The nanobody covers a surface of the transcriptional regulatory protein AfsQ1 from Maritalea where an exposed strand runs beside a helix. CDR2 pairs with the strand, while CDR1, CDR3 and part of the framework rest on the helix. All structures and binding effects here are computed, not measured.

Target sequence: METVLLIDDDDQIIDFLTPLLQEEGFRVLSCADGEAGLNLLKTTTPDLIVVDAMMPRIDGYQFLWHLNASPQTADIPTMMLTSRANASDVSYGKSLGADVYLTKPFQGKEVIACLNYLRVVSQEARKTV

Starting nanobody: QVQLQESGGGLVQAGGSLRLSCAASGSTSNIFLMGWYRQAPGKQRELVAAIFSSGSTVYANSVKGRFTISRDNAANTVYLQMNSLKPEDTAVYYCNVALDYLLSEDNLYWGQGTQVTVSS

Predicted structure:
Amino acid sequence: METVLLIDDDDQIIDFLTPLLQEEGFRVLSCADGEAGLNLLKTTTPDLIVVDAMMPRIDGYQFLWHLNASPQTADIPTMMLTSRANASDVSYGKSLGADVYLTKPFQGKEVIACLNYLRVVSQEARKTV
Amino acid sequence: QVQLQESGGGLVQAGGSLRLSCAASGSTSNIFLMGWYRQAPGKQRELVAAIFSSGSTVYANSVKGRFTISRDNAANTVYLQMNSLKPEDTAVYYCNVALDYLLSEDNLYWGQGTQVTVSS
């Protein structure tokens, strides 16, 4: 059973996605902000991360920066939920990357499709060696 | 059964632009996802961008901000506008279609590919 860490300050998004992901066979852990997410990662290693781009205090980009700074967490496949792609998001100078970005608004099946893509890519990397 | 026809590839100088298109035909009612993958010589095929029937988009990190995907649901056609092209974008670009959110190999349809070459 694969574990997804879901980080979003909107509890309506958490409540919407959690049962959909559980129905697809994921164990779901959720955090309401980036600091709680980073603290959880000290004791738990999820298989996949879904993080919202816009959150107060520690946003999704700052979360990814911290994630990538530690070898223990840098390789966890990550999807970012983002507002419409805009070329003016210059807040961080370096877009430290989630593996994929899904634009809002989205449907639950679209989140699942992106997670299935990340699972397939991870599995293909293991098969080739 | 879905058949895909790509067009719009070619040779362009670095910094230039190209627009790819791909038309889906056959049993094409209610296509869930249309997208583009690319494969450079000696590399694995990788996602470039995808767009859902709802209009939501997915981009690989390497092309975010330079490429824009769009679709015409009535024509079952997907487009990839590629701006600020770099030599690293040189690859065969493949259109693909998924009929549902299960992205297993059995649910994906692939085009024959169109060559994009970016010269310095």

Numbering is sequential along each chain, not by an antibody scheme.

## Round 1

The substitutions are T28->I + S56->T + L99->P. In CDR2, S56 hydrogen-bonds to target E110 and the backbone of target P105, while T28 and L99 make no steady contact. Predicted affinity for this set: compromised.

The variant cannot be placed reliably on the target, so the cause is unclear. The starting nanobody remains the working design.

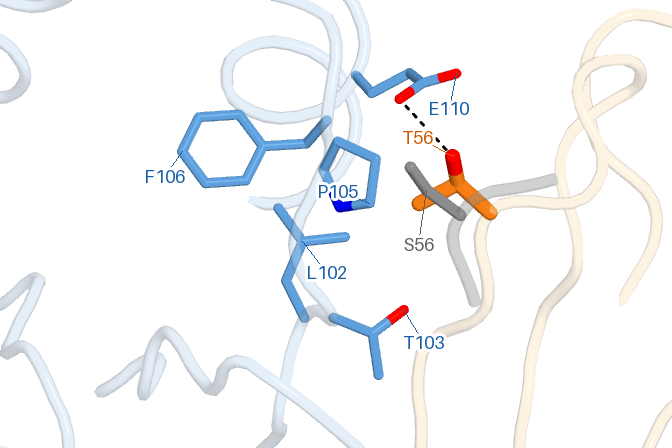
S56->T near target P105 and E110, with the old side chain gray, the new one orange and target residues blue. Throughout, dashed lines are the polar contacts of just the one model drawn; the description keeps to bonds found in a majority of the models.

## Round 2

F32->V shrinks a CDR1 side chain that lies against target K109, E110 and A113. Predicted standing against the working design: far outperforms it.

V32 has no lasting contact. Binder Y101 shifts from target I112 toward E110 and A113, and binder K64 gains a salt bridge with target D89. Removing the ring may let the nanobody settle differently. V32 is carried forward.

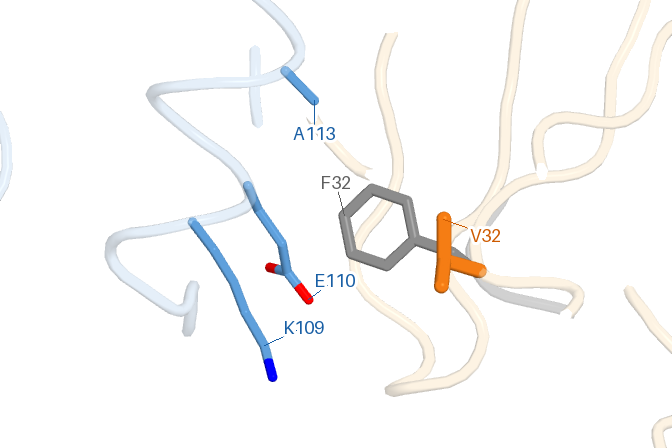
F32->V beside target K109, E110 and A113.

## Round 3

Y101->K + L103->I changes CDR3, where Y101 rests on target K109, E110 and A113, and L103 on target A113 and Y117. The variant is modelled as a much weaker binder than the working design.

No dependable pose emerges. Lysine may be repelled by target K109, and isoleucine may fit the helix poorly, but the effects cannot be separated.

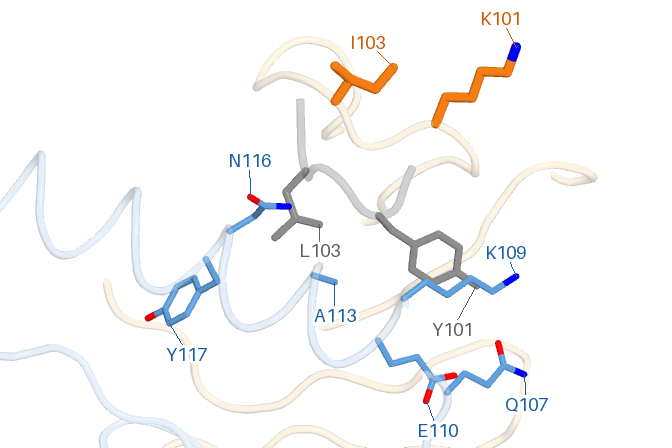
Y101->K + L103->I laid onto the earlier pose, near target K109, E110, A113 and Y117.

## Round 4

Y101->P + E105->P puts prolines into CDR3. Binder Y101 touches target K109, E110 and A113, and E105 has no steady partner. Predicted affinity: severely compromised.

The binding mode is uncertain. Proline restricts the backbone and lacks an amide hydrogen, so either substitution could distort the loop. Neither is kept.

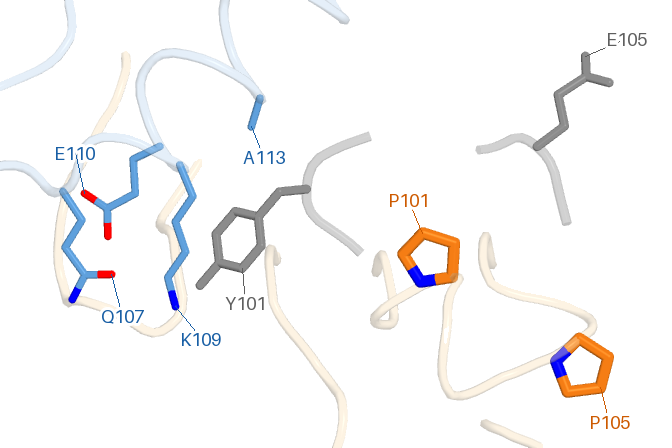
Y101->P + E105->P laid onto the earlier pose, near target K109, E110 and A113.

## Round 5

V32->F + T57->D restores the CDR1 ring and adds an acid to CDR2. V32 has no steady contact, while T57 hydrogen-bonds to target T103 through both backbone and side chain. Against the working design, the pair is predicted to come out ahead.

D57 keeps those bonds and adds a salt bridge with target R84, and F32 returns to target K109, E110 and A113. Both are carried forward. D57 is now the only difference from the start, so it accounts for the net gain, plausibly through that charge pairing.

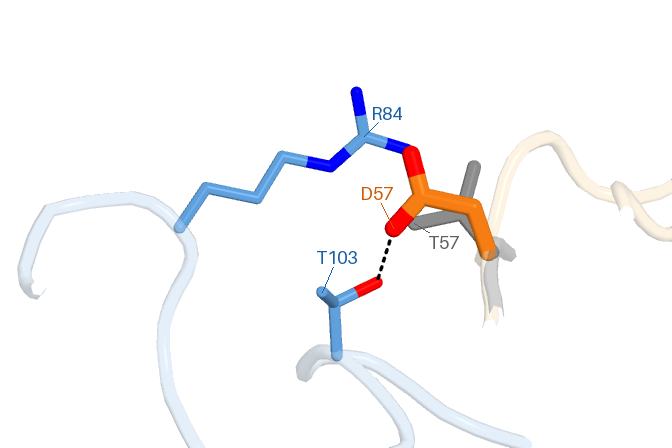
T57->D with target R84 and T103.

## Round 6

L33->S + S53->D + E105->A alters each CDR at a position with no steady target contact. Built from the working design, the variant is computed to be the stronger binder.

The new residues make no steady contact either. Binder S54 now meets target Q107, while binder F52 leaves target A113 and binder S56 loses its bond to target P105. These shifts do not explain the gain. All three substitutions join the working design.

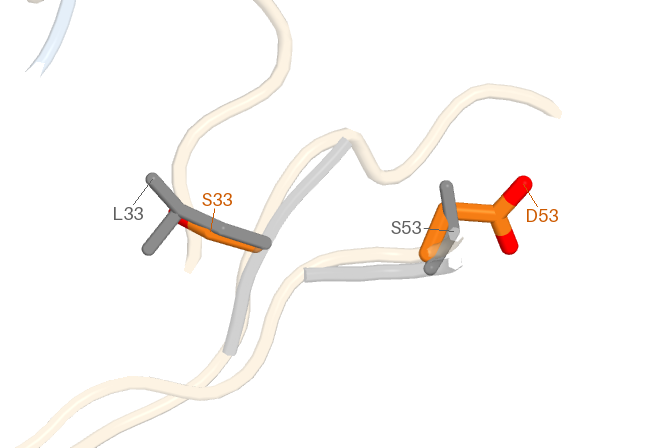
S53->D and L33->S, with no target residue close enough to draw.

## Round 7

The set is S56->T + Y101->A + L102->G. Binder S56 bonds to target E110. Binder Y101 lies against target E24, K109 and I112 and hydrogen-bonds to E24, while its neighbour L102 only grazes target E24 and N116. Predicted affinity: essentially unaltered.

T56 trades its E110 bond for one to the target P105 backbone and nestles against target L102, F106 and E110. A101 touches target K109 and A113 and retains a backbone bond to N116. The ring may be dispensable, or T56 may offset its loss. The working design stays.

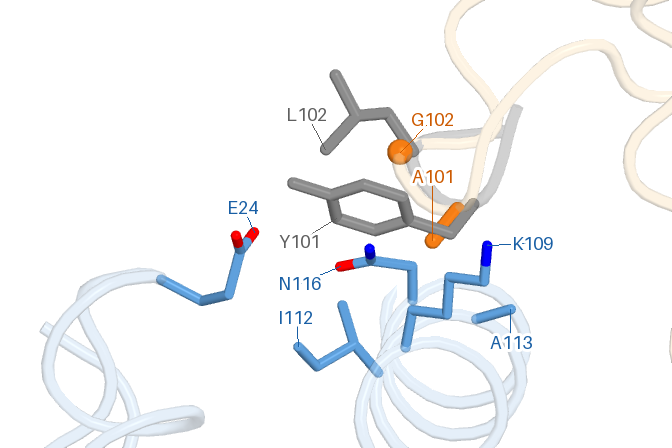
Y101->A and L102->G near target E24, K109, A113 and N116.

## Round 8

In D53->N + D57->T + A105->E, only D57 starts with steady partners, target R84 and T103. Predicted standing against the working design: roughly matches it.

T57 loses the salt bridge but keeps the bonds to T103, and binder S56 regains target P105. The salt bridge seems optional in this setting, although the other substitutions could be compensating. None is adopted.

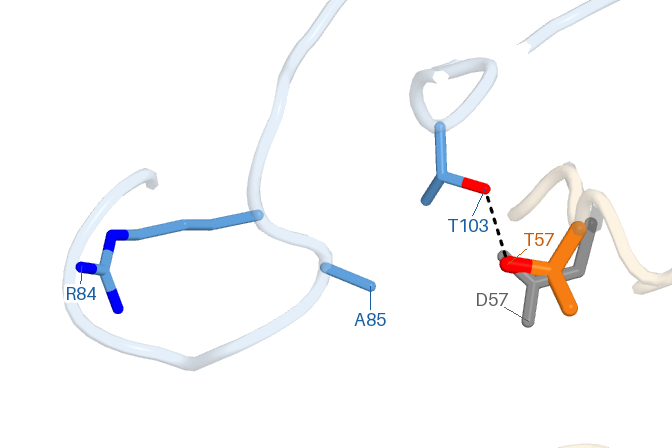
D57->T with target R84, A85 and T103.

## Round 9

D57->W + V58->I enlarges adjacent CDR2 residues. D57 engages target R84 and T103, and V58 sits among target V100, Y101, L102 and C114. This variant is expected to be by far the weaker binder.

W57 leans on T103, but the salt bridge and hydrogen bonds are gone, including the backbone pairing. I58 leaves target V100 and reaches Y117. Extra bulk probably pries CDR2 from the strand, though neither substitution is tested alone.

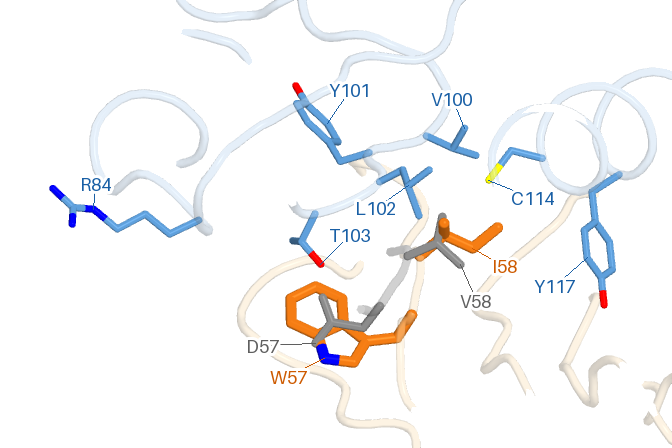
D57->W + V58->I among target R84, V100, T103, C114 and Y117.

## Round 10

D57->N swaps the acid facing target R84 and T103 for an amide of similar size. Predicted affinity: compromised.

N57 keeps the backbone bonds but loses both the salt bridge and the side-chain bond to T103. Threonine, also uncharged, keeps that bond and is tolerated in round 8, which suggests that the hydrogen bond matters here. D57 stays.

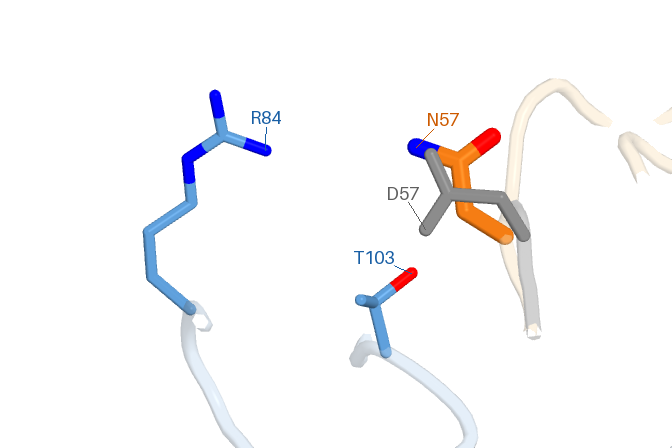
D57->N with target R84 and T103.

## Round 11

The substitutions are S56->D + Y59->N + L103->F. S56 bonds to target E110, Y59 pairs with the backbone of target Y101, and L103 rests on target A113 and Y117. In the prediction, the set falls far short of the working design.

No trustworthy placement is found. Repulsion between D56 and target E110 is plausible, as is a poor fit of F103, but this round cannot distinguish them.

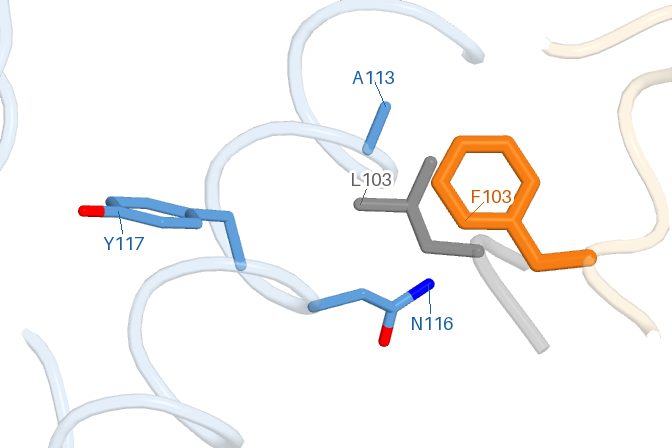
L103->F laid onto the earlier pose, near target A113, N116 and Y117.

## Round 12

D57->T + Y101->E replaces the CDR2 partner of target R84 and T103 and the CDR3 ring against target E24, K109 and I112. The variant is modelled as neither clearly stronger nor weaker than the working design.

T57 again holds T103 without the salt bridge. E101 touches target K109, I112 and A113 and keeps the backbone bond to N116, but sits near the like charge of E24. Attraction to K109 may offset that. The pair is not kept.

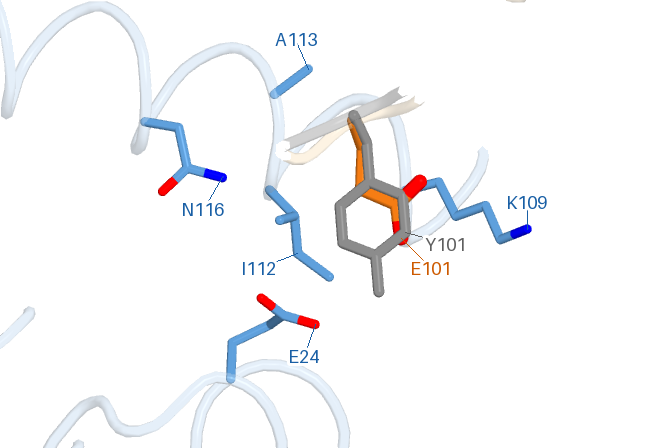
Y101->E near target E24, K109, I112 and N116.

## Round 13

G55->E + Y59->L changes CDR2 residues whose backbones bond to target R84 and Y101, respectively. Predicted affinity: about the same.

Both bonds survive, probably because they depend little on the side chains. Binder S56 switches from target E110 to T103. The working design is unchanged.

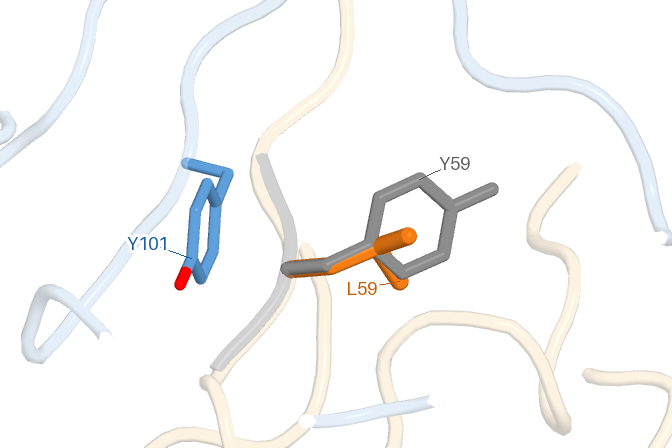
Y59->L beside target Y101.

## Round 14

L103->F alone replaces the CDR3 leucine lying on target A113 and Y117. Predicted standing against the working design: underperforms it by a wide margin.

F103 keeps A113 but loses Y117. The rigid ring seemingly cannot fit between them as leucine does, which may also contribute to the result of round 11.

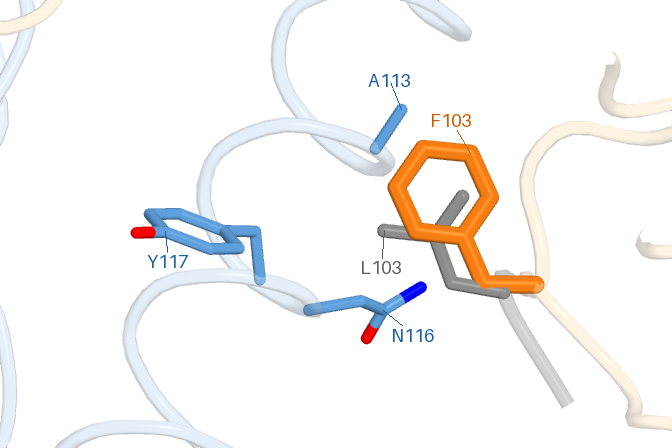
L103->F with target A113, N116 and Y117.

## Round 15

V58->W changes the CDR2 valine surrounded by target V100, Y101, L102 and C114. The variant is predicted to be a much weaker binder than the working design.

Its pose is unresolved. Tryptophan is probably too large for this hydrophobic recess, so V58 stays.

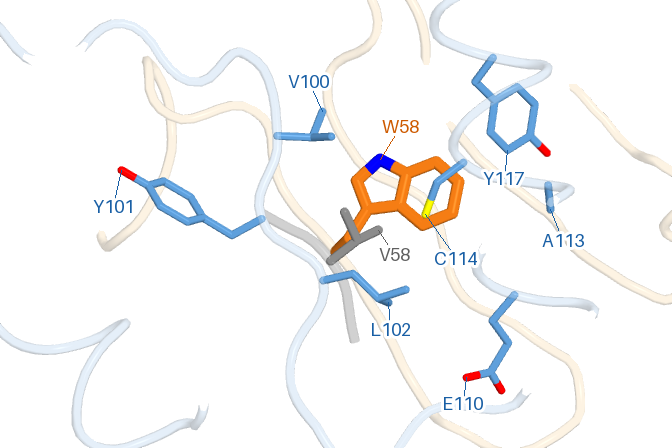
V58->W among target V100, Y101, L102 and C114.

## What the predictions favor

The best design comes from round 6. It carries L33->S + S53->D + T57->D + E105->A and is predicted to bind far better than the start.

Final sequence: QVQLQESGGGLVQAGGSLRLSCAASGSTSNIFSMGWYRQAPGKQRELVAAIFDSGSDVYANSVKGRFTISRDNAANTVYLQMNSLKPEDTAVYYCNVALDYLLSADNLYWGQGTQVTVSS

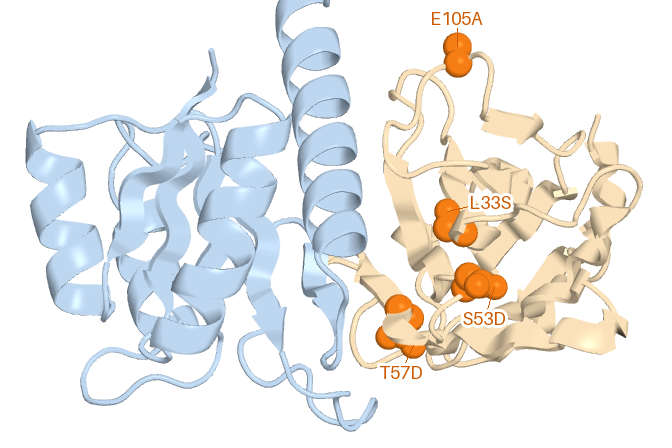
The final complex, with the target pale blue, the binder pale orange and side chains that differ from the start as orange spheres.

Along the strand, the predictions favor backbone pairing of binder positions 57 and 59 with target T103 and Y101. Position 57 suits a small side chain that hydrogen-bonds to T103. Aspartate also reaches target R84, and threonine appears tolerated, whereas asparagine fares worse. Position 58 suits a compact valine, and variants with tryptophan at 57 or 58 fare very poorly. Positions 55 and 59 allow some side-chain variation.

Along the helix, the predictions favor leucine at binder 103, spanning target A113 and Y117, with framework Y37 and L47 also against Y117. Binder F52 covers target L102 and E110, and the small hydroxyl side chains of binder S54 and S56 bond to E110. Binder 32 need not be aromatic. Binder 101 accepts alanine or glutamate in the combinations tried, both retaining the backbone bond to target N116. Phenylalanine at binder 103 is best avoided. On weaker evidence from combined substitutions, so are lysine at 101, aspartate at 56 and prolines in CDR3.